Engineer: The target is a DUF3805 domain-containing protein from a Gammaproteobacteria bacterium.

Target sequence: MKTFESNTWSINLPDDWDEEHDDEGVTLFNPHGSGALEISAVERDEVVDDGFLEFMAAEHLEAGAEPSEVEFGDFEGLEFGYGGDDDNYWREWYLRADNLMLYITYHCPLADEGGEDDEVDAILETLTLL

Starting nanobody, numbered sequentially like the target: QVQLVESGGGLVQPGGSLRLSCAASGFTFSSYIMNWYRQVPGQGLEWVTSINPVGQVQYADSVKGRFTVSRDNPKSTVSLQMNSLKPEDTGVYYCMAIIAGTRIYQHWGQGTQVTVSS

The two are predicted to dock like this:
């Protein structure tokens, strides 16, 4: 396990996973795996509550999507899962801790759906507010 | 290419009103969360208000009841009606668009100056 740290949060990943980051976020992936995990953050002047998560996810909710309520490490919030029109399998998270919201996506080819899910969940369980 | 252009700023006396507009191009406007921020002299950026794709709004406590945000999706514009202006509202007002793709992307306009003084 190795650690990726931002200024406000950290996550651990398996040694065979790589990271690429820029000013807007980070991509985490296994070069021999099937998908990519992408993380970006919104920092507010005040505590992020469930209402803000729903505000950010409002198009999904208005379309009738049924999110799961999840907890991953120091963060909690909403998860959406769906098969996209682009032949990809998508998982999407709106997670909060204190004044921080993490927006997280995972995607892989639809034919590979579920193949990395357990490993992705284990990685997300290591999310830490700094 | 995403572009946001603010307009409508100016000098107004305390208690007066201004209406800011933000014209958007280069993206599907109706899917973005639109935001107003302001830069107060000597301070960091302060969030003012947000309006999401379904028309729900949020306001900073300091502007509630005085400011009203709205969007016109066919015209790709967001507006900020500012009433009962105070000297504390002085600053550069920025329009900012958020889209949630694989990550959150933030696009900023150039800003428009609002000055509230006698």
């Amino acid at each position: 396990m190795k650690t990726f740290e931002s200024n406000t949060w950290s996550i651990n990943l398996p040694d065979d996973w790589d990271e690429e980051h820029d000013d807007e976020g980070v991509t985490l992936f296994n070069p021999h795996g099937s998908g990519a995990l992408e993380i970006s953050a919104v920092e507010r002047d005040e505590v992020v509550d469930d209402g803000f998560l729903e505000f950010m996810a409002a198009e999904h909710l208005e379309a009738g999507a049924e999110p799961s309520e999840v907890e991953f490490g120091d963060f909690e919030g909403l998860e959406f899962g769906y098969g996209g029109d682009d032949d990809n399998y998508w998982r999407e998270w709106y997670l909060r801790a204190d004044n921080l919201m993490l927006y997280i996506t995972y995607h892989c080819p639809l034919a590979d759906e579920g193949g990395e899910d357990d490993e992705v969940d284990a990685i997300l369980e290591t999310l830490t507010l700094l | 290419q995403v572009q946001l252009v603010e307009s409508g700023g100016g000098l107004v006396q305390p208690g007066g009103s201004l209406r800011l507009s933000c014209a958007a191009s280069g993206f599907t406007f109706s899917s973005y969360i639109m935001n107003w921020y302001r830069q107060v002299p000597g301070q960091g950026l302060e969030w003012v208000t947000s309006i999401n794709p379904v028309g729900q709004v949020q306001y900073a406590d300091s502007v509630k009841g005085r400011f009203t945000v709205s969007r016109d999706n066919p015209k790709s514009t967001v507006s900020l009606q500012m009433n009962s202006l105070k000297p504390e509202d002085t600053g550069v007002y920025y329009c900012m668009a958020i889209i949630a793709g694989t990550r959150i992307y933030q696009h900023w306009g150039q800003g428009t100056q609002v000055t509230v003084s006698s």

Analyst: Every structure and binding outcome here is a computed prediction, not a measurement.

Engineer: What happens with the binder edit asparagine 52 to aspartate, in CDR2?

Analyst: Predicted binding is much weaker, so the starting design remains the baseline. Asn52 rests against the target's Phe55 and hydrogen-bonds to its backbone. With aspartate, no reliable bound arrangement emerges, possibly because it cannot donate that bond and brings negative charge toward an acidic helix.

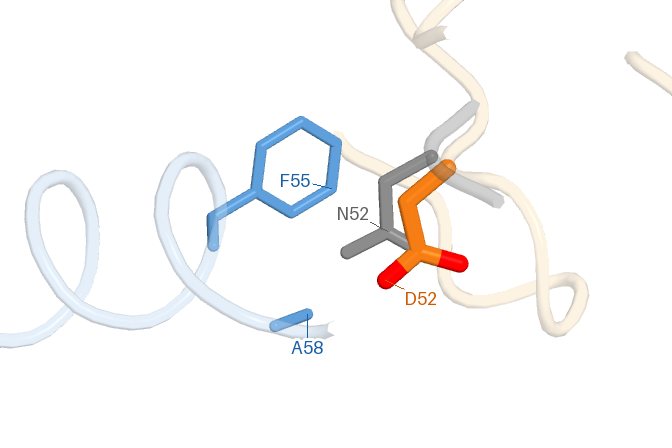
Asparagine 52 to aspartate, overlaid on the earlier pose, with the old side chain gray, the new one orange, and target Phe55 and Ala58 blue. Each close-up shows one of several predicted models, with close polar atoms joined by dashes; the text counts only contacts that most of the models share.

Engineer: And alanine 100 to methionine, in CDR3?

Analyst: Predicted binding is stronger, and this becomes the baseline. Alanine reaches only the target's Tyr103, whereas methionine also meets its Met56 and Tyr94, apparently filling a hydrophobic space. Nearby, binder Ile104 gains contact with target Ser40 and Ala41, though contacts from binder Thr102 and Tyr105 to target glutamates lapse.

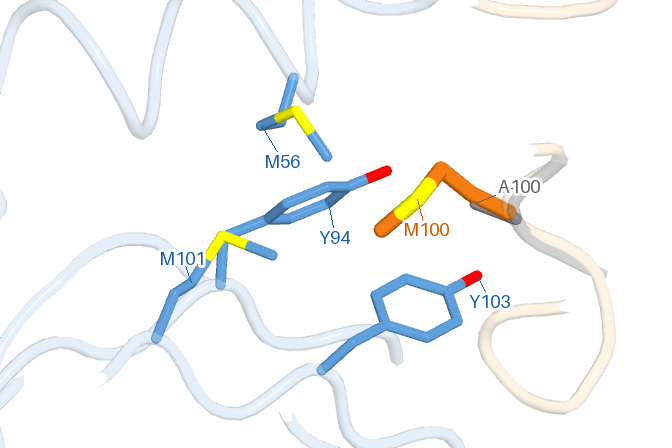
Alanine 100 to methionine, with target Met56, Tyr94, Met101 and Tyr103.

Engineer: What about proline 53 to asparagine, valine 54 to arginine and methionine 100 to tyrosine?

Analyst: This candidate's predicted binding is far weaker. In CDR2, Asn53 hydrogen-bonds to target Glu59, and Arg54 forms a salt bridge with target Glu62. Tyr100 keeps methionine's partners and bonds to the backbone of target Met56, but binder Ile104 loses its recent gains. The ring may be too bulky, though its effect isn't isolated.

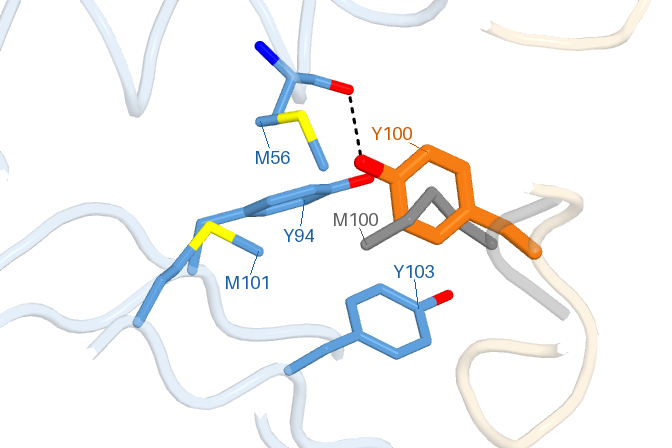
Methionine 100 to tyrosine, with target Met56, Tyr94, Met101 and Tyr103.

Engineer: How do proline 53 to threonine, glycine 101 to asparagine and arginine 103 to phenylalanine fare?

Analyst: They give stronger predicted binding, and all three enter the baseline. In CDR3, Arg103 has salt bridges to target Asp22 and Glu38. Phenylalanine gives those up and lies across target Glu24 to Val26 and Glu38 to Ser40. Thr53 only grazes target Glu59, and Asn101 loses glycine's backbone bond to target Tyr103. Meanwhile, the binder's framework Trp47 gains a backbone hydrogen bond to target Asp45. No single edit can take the credit.

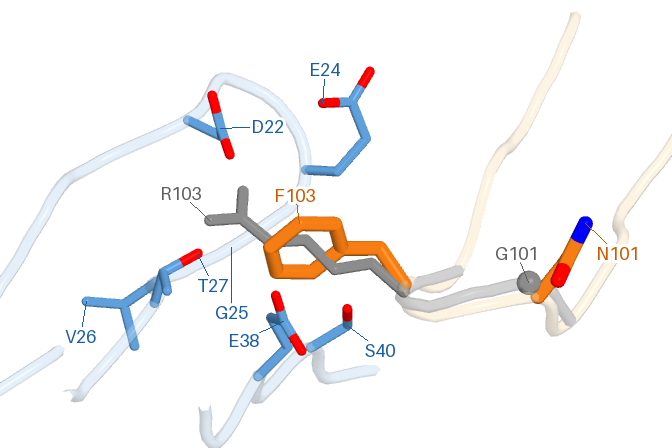
Arginine 103 to phenylalanine and glycine 101 to asparagine, with target Asp22, Glu24, Val26, Glu38 and Ser40.

Engineer: Valine 54 to lysine, glutamine 58 to phenylalanine and threonine 102 to glycine?

Analyst: Predicted binding is weaker. In CDR2, Lys54 adds contact with target Glu59, and Phe58 with target Phe52. Gly102 retains the backbone bond to target Thr105 but loses threonine's contact with target Glu38. Glycine might loosen CDR3 enough to outweigh the additions.

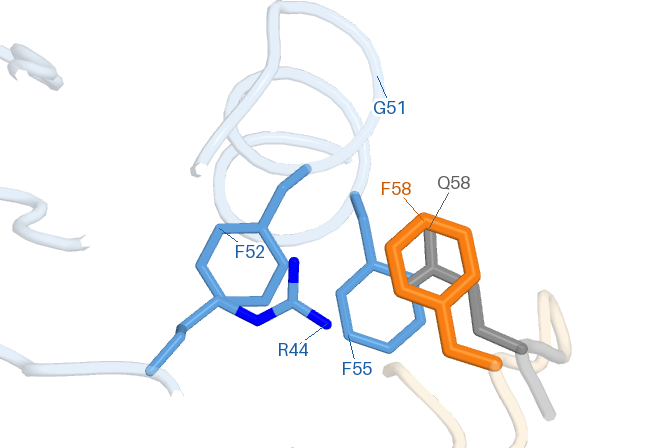
Glutamine 58 to phenylalanine, with target Arg44, Gly51, Phe52 and Phe55.

Engineer: What comes of phenylalanine 103 to tyrosine, isoleucine 104 to methionine and tyrosine 105 to histidine?

Analyst: Much weaker predicted binding. The binder's new Tyr103 hydrogen-bonds to target Thr27, and its His105 to target Glu24. However, Ile104 nestles against the target's Ser40, Ala41, Val42 and Tyr103, while methionine keeps only the Val42 contact and the backbone bond to Ser40. Losing that branched side chain's fit is a plausible cause.

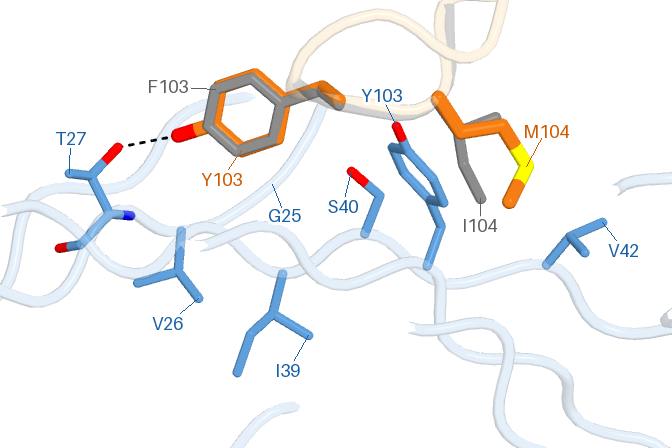
Phenylalanine 103 to tyrosine and isoleucine 104 to methionine, with target Thr27, Ser40, Val42 and Tyr103.

Engineer: And isoleucine 33 to leucine, valine 54 to asparagine and methionine 100 to phenylalanine?

Analyst: Predicted binding is far weaker here too. Leu33 in CDR1 adds target Phe55, and Phe100 adds target Met101, but Asn54 loses target Ala58, and binder Trp47 loses its backbone bond. As with tyrosine, a ring at binder position 100 may fit poorly, although either companion edit could be responsible.

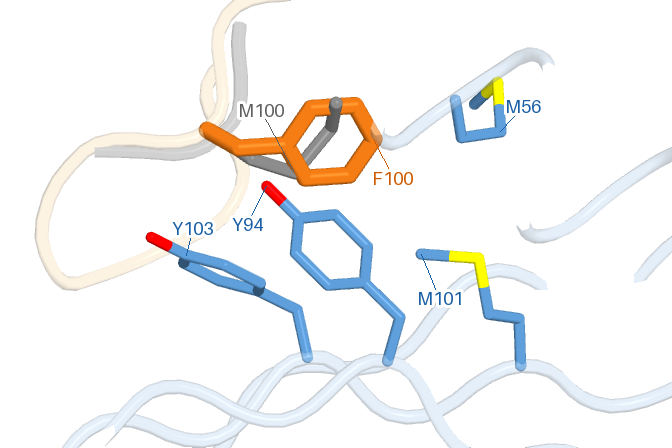
Methionine 100 to phenylalanine, with target Met56, Tyr94, Met101 and Tyr103.

Engineer: What does valine 57 to threonine do?

Analyst: It leaves predicted binding about the same, and the baseline keeps valine. Either side chain at this CDR2 position only brushes target Phe55, so the added hydroxyl probably has little to act on.

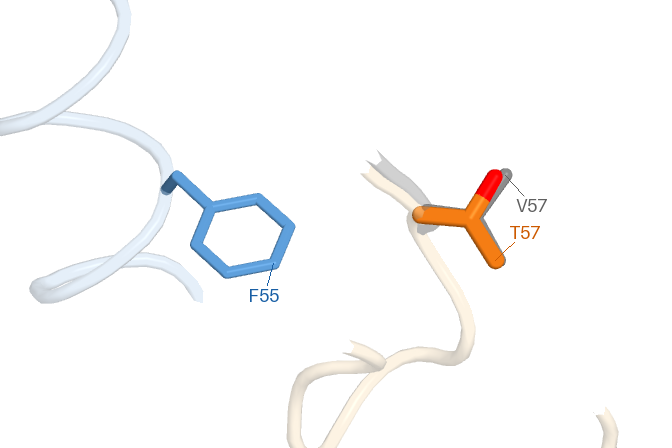
Valine 57 to threonine, with target Phe55.

Engineer: How about isoleucine 51 to threonine, phenylalanine 103 to leucine and isoleucine 104 to asparagine?

Analyst: Predicted binding becomes much weaker, and the binder shifts on the target. Position 51 in CDR2 stays marginal, but Leu103 loses phenylalanine's broad footprint. Asn104 meets target Glu38 instead of isoleucine's partners, and the backbone bond to target Ser40 disappears. Binder Met100 also leaves target Met56. A polar residue at 104 may remove an anchor for the loop.

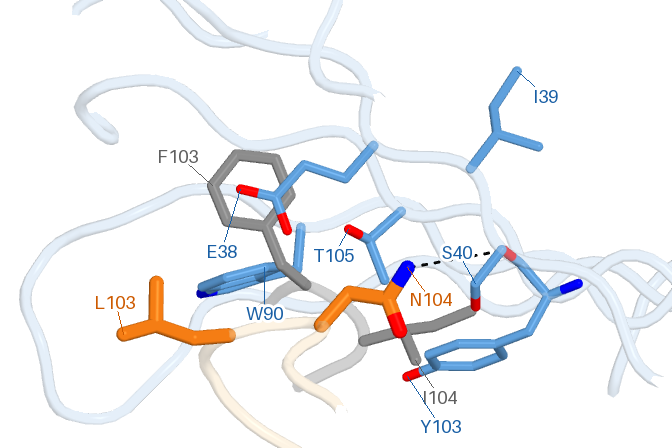
Phenylalanine 103 to leucine and isoleucine 104 to asparagine, with the old binder overlaid on the new pose beside target Glu38, Ser40 and Trp90.

Engineer: Glutamine 58 to leucine?

Analyst: Predicted binding is essentially unchanged, so the baseline stands. Glutamine touches target Phe55, and leucine reaches target Phe52 as well. A nonpolar side chain is a reasonable match for those rings, but the added contact brings no clear benefit.

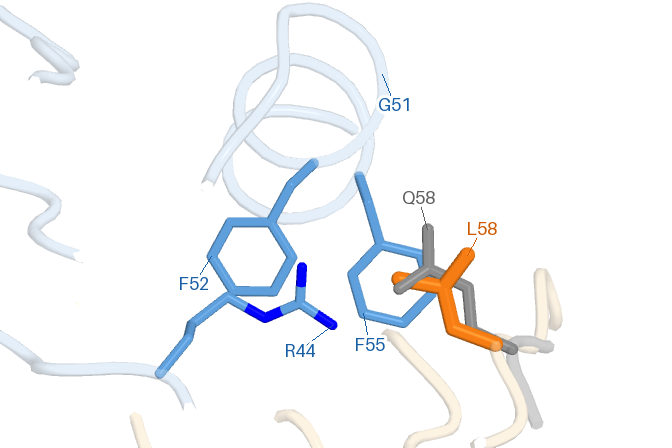
Glutamine 58 to leucine, with target Arg44, Gly51, Phe52 and Phe55.

Engineer: What about isoleucine 33 to leucine, threonine 53 to serine and phenylalanine 103 to threonine?

Analyst: This candidate has weaker predicted binding. Leu33 adds target Phe55, and Ser53 remains on the fringe of target Glu59. Of phenylalanine's target partners, Thr103 keeps only Glu38, and binder Trp47 loses its backbone bond. The smaller footprint could matter, but so could Leu33, since both candidates carrying it lose that bond.

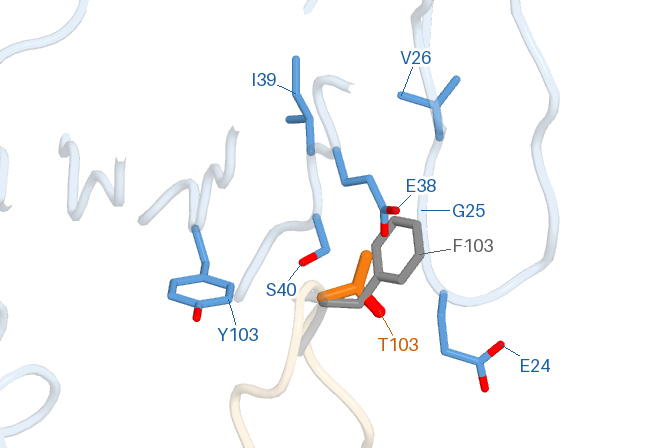
Phenylalanine 103 to threonine, with target Glu24, Val26, Glu38 and Ser40.

Engineer: And glutamine 58 to leucine, methionine 100 to leucine and threonine 102 to arginine?

Analyst: Predicted binding is stronger, making this the new baseline. Leu58 spans target Phe52 and Phe55, and Leu100 preserves methionine's partners. Arg102 keeps the backbone bond to target Thr105 while adding a salt bridge to target Glu38 and contact with target Trp90. Arginine's long, positive side chain suits an acid beside an aromatic ring, so it is a plausible contributor. Leu58 alone makes little difference, but the two CDR3 edits aren't separated.

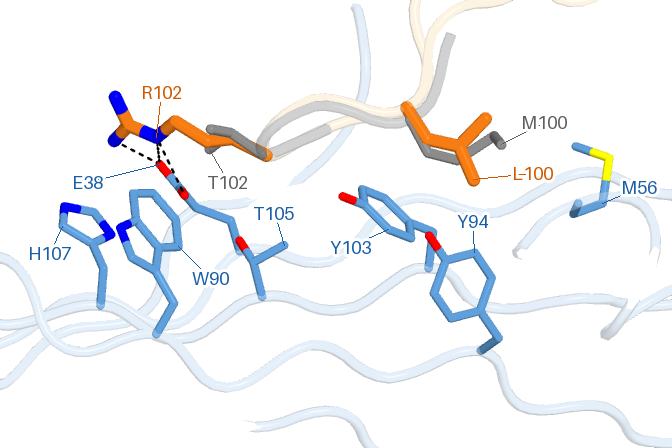
Threonine 102 to arginine and methionine 100 to leucine, with target Glu38, Met56, Trp90, Tyr94 and Thr105.

Engineer: What follows from serine 50 to methionine, phenylalanine 103 to arginine and isoleucine 104 to histidine?

Analyst: Weaker predicted binding. Met50 in CDR2 reaches target Phe52 in addition to Phe55, and Arg103 restores the salt bridges to target Asp22 and Glu38. His104 keeps its backbone bond, but its side chain rests only on target Val42. That resembles the loss with methionine and again suggests that isoleucine's shape matters.

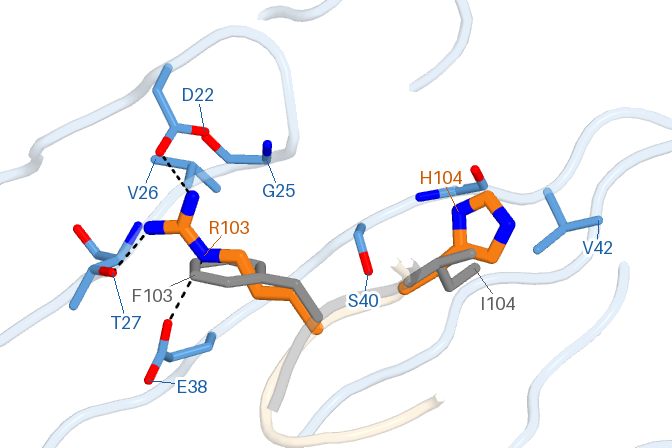
Phenylalanine 103 to arginine and isoleucine 104 to histidine, with target Asp22, Glu38, Ser40, Ala41 and Val42.

Engineer: Valine 57 to threonine, isoleucine 98 to leucine and phenylalanine 103 to tyrosine?

Analyst: Predicted binding holds about level, and none is carried forward. Thr57 stays peripheral, Leu98 in CDR3 makes fuller contact with target Met56, and binder Tyr103 hydrogen-bonds to target Thr27. Tyrosine's apparent tolerance here suggests that its earlier candidate suffers more from the edits at 104 or 105.

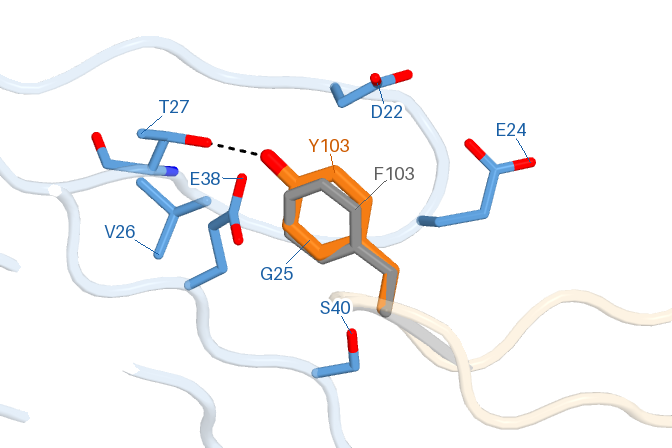
Phenylalanine 103 to tyrosine, with target Asp22, Glu24, Thr27, Glu38 and Ser40.

Engineer: What does phenylalanine 103 to valine do by itself?

Analyst: Predicted binding hardly changes, and phenylalanine stays. Of the ring's broad footprint, valine retains only target Ser40. The contacts don't explain this result, which cautions against crediting the ring for the earlier gain.

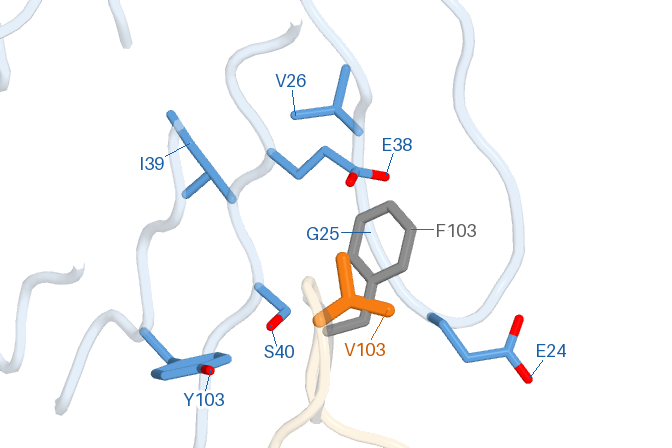
Phenylalanine 103 to valine, with target Glu24, Val26, Glu38 and Ser40.

Engineer: How about serine 50 to aspartate, isoleucine 98 to serine and leucine 100 to arginine?

Analyst: Together they make predicted binding far weaker. Asp50 gains a salt bridge to target Arg44, and Arg100 pairs with target Glu59 and Glu92. But leucine's nonpolar contact with target Met56 gives way to a backbone hydrogen bond, Ser98 has no lasting partner, and binder Ile104 loses its snug fit against target Ser40 and Ala41. Placing charge in a hydrophobic patch may cost more than the salt bridges repay.

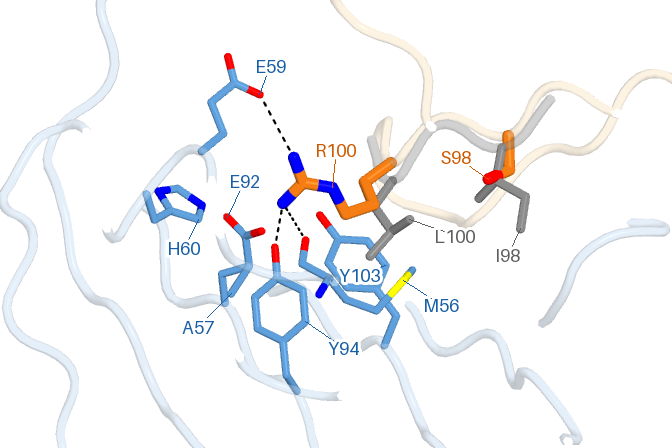
Leucine 100 to arginine and isoleucine 98 to serine, with target Met56, Glu59, Glu92, Tyr94 and Tyr103.

Engineer: And serine 31 to arginine, asparagine 101 to aspartate and phenylalanine 103 to valine?

Analyst: Predicted binding is about the same, leaving the baseline in place. Ser31 in CDR1 has no stable contact, and arginine only skims target Glu59. Asp101, like asparagine, scarcely reaches target Tyr103. Val103 now touches target Glu24 and Glu38. These positions seem fairly permissive.

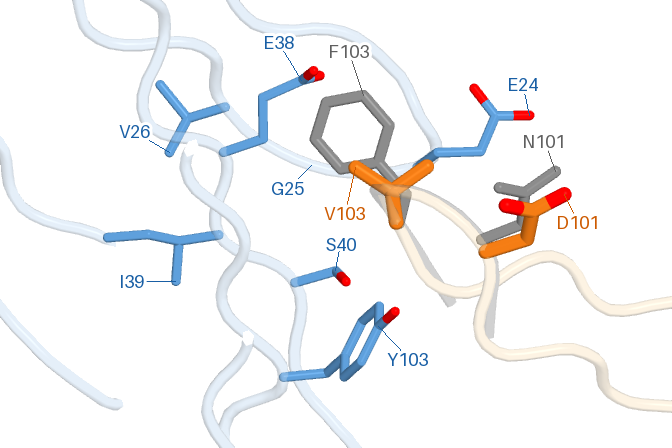
Phenylalanine 103 to valine and asparagine 101 to aspartate, with target Glu24, Glu38, Ser40 and Tyr103.

Engineer: What about isoleucine 33 to threonine, leucine 58 to valine and phenylalanine 103 to tryptophan?

Analyst: Predicted binding is weaker. Thr33 retains little of isoleucine's contact with target Met56, and Val58 no longer reaches target Phe52. Trp103 extends to target Asp22 and Thr27 but leaves target Ser40, while binder Arg102 sits less snugly against target Glu38. Reduced coverage of the helix or crowding by tryptophan could each contribute.

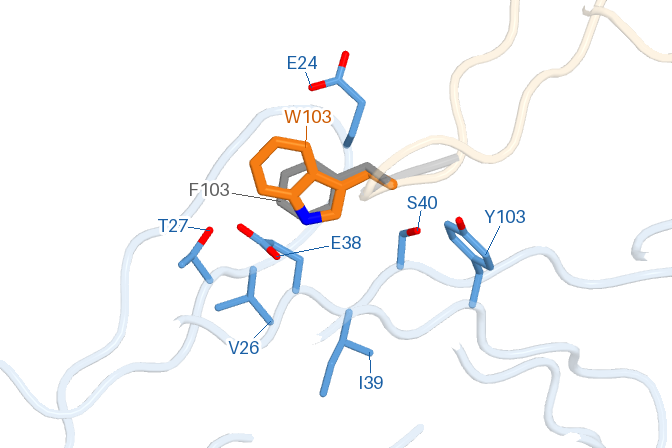
Phenylalanine 103 to tryptophan, with target Glu24, Thr27, Glu38, Ile39 and Ser40.

Engineer: Which design comes out best overall?

Analyst: The current baseline, whose predicted binding is much stronger than the starting design's. It carries proline 53 to threonine, glutamine 58 to leucine, alanine 100 to leucine, glycine 101 to asparagine, threonine 102 to arginine and arginine 103 to phenylalanine.

Final sequence: QVQLVESGGGLVQPGGSLRLSCAASGFTFSSYIMNWYRQVPGQGLEWVTSINTVGQVLYADSVKGRFTVSRDNPKSTVSLQMNSLKPEDTGVYYCMAIILNRFIYQHWGQGTQVTVSS

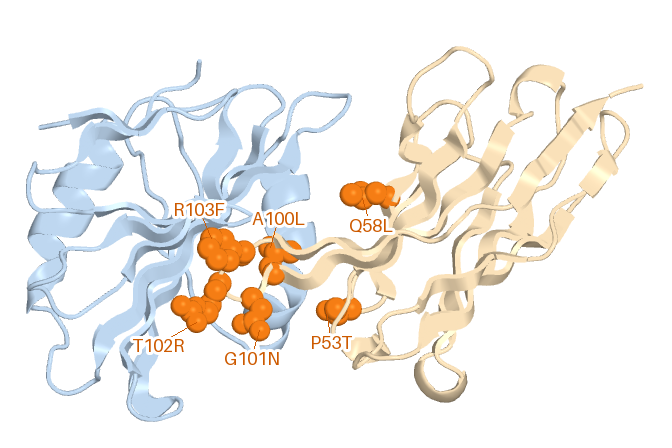
The whole final complex, with the target pale blue, the binder pale orange and side chains that differ from the start as orange spheres.

Engineer: So what does this target want from a binder?

Analyst: The predictions favor a CDR3 that fits nonpolar side chains against the target's strands. Binder position 100 suits methionine or leucine, among target Met56, Tyr94 and Tyr103. Methionine over alanine there is the only gain traced to a single edit. Binder Ile104 appears to be an anchor, since every candidate replacing it has weaker predicted binding, though always alongside other edits. At binder position 102, arginine appears well matched to target Glu38 and Trp90.

Along the target's helix, the predictions favor keeping binder Asn52 for its bond to the backbone of target Phe55, with binder Ile33 and Val54 providing nonpolar contact nearby. Binder position 58 accepts glutamine or leucine, and 103 accepts phenylalanine, valine and apparently tyrosine.

They disfavor aspartate at binder position 52 and, less certainly, aromatic rings or arginine at 100 and glycine at 102. Although the target is acidic, added salt bridges and hydrogen bonds do not rescue predicted binding in candidates that disturb the nonpolar fit.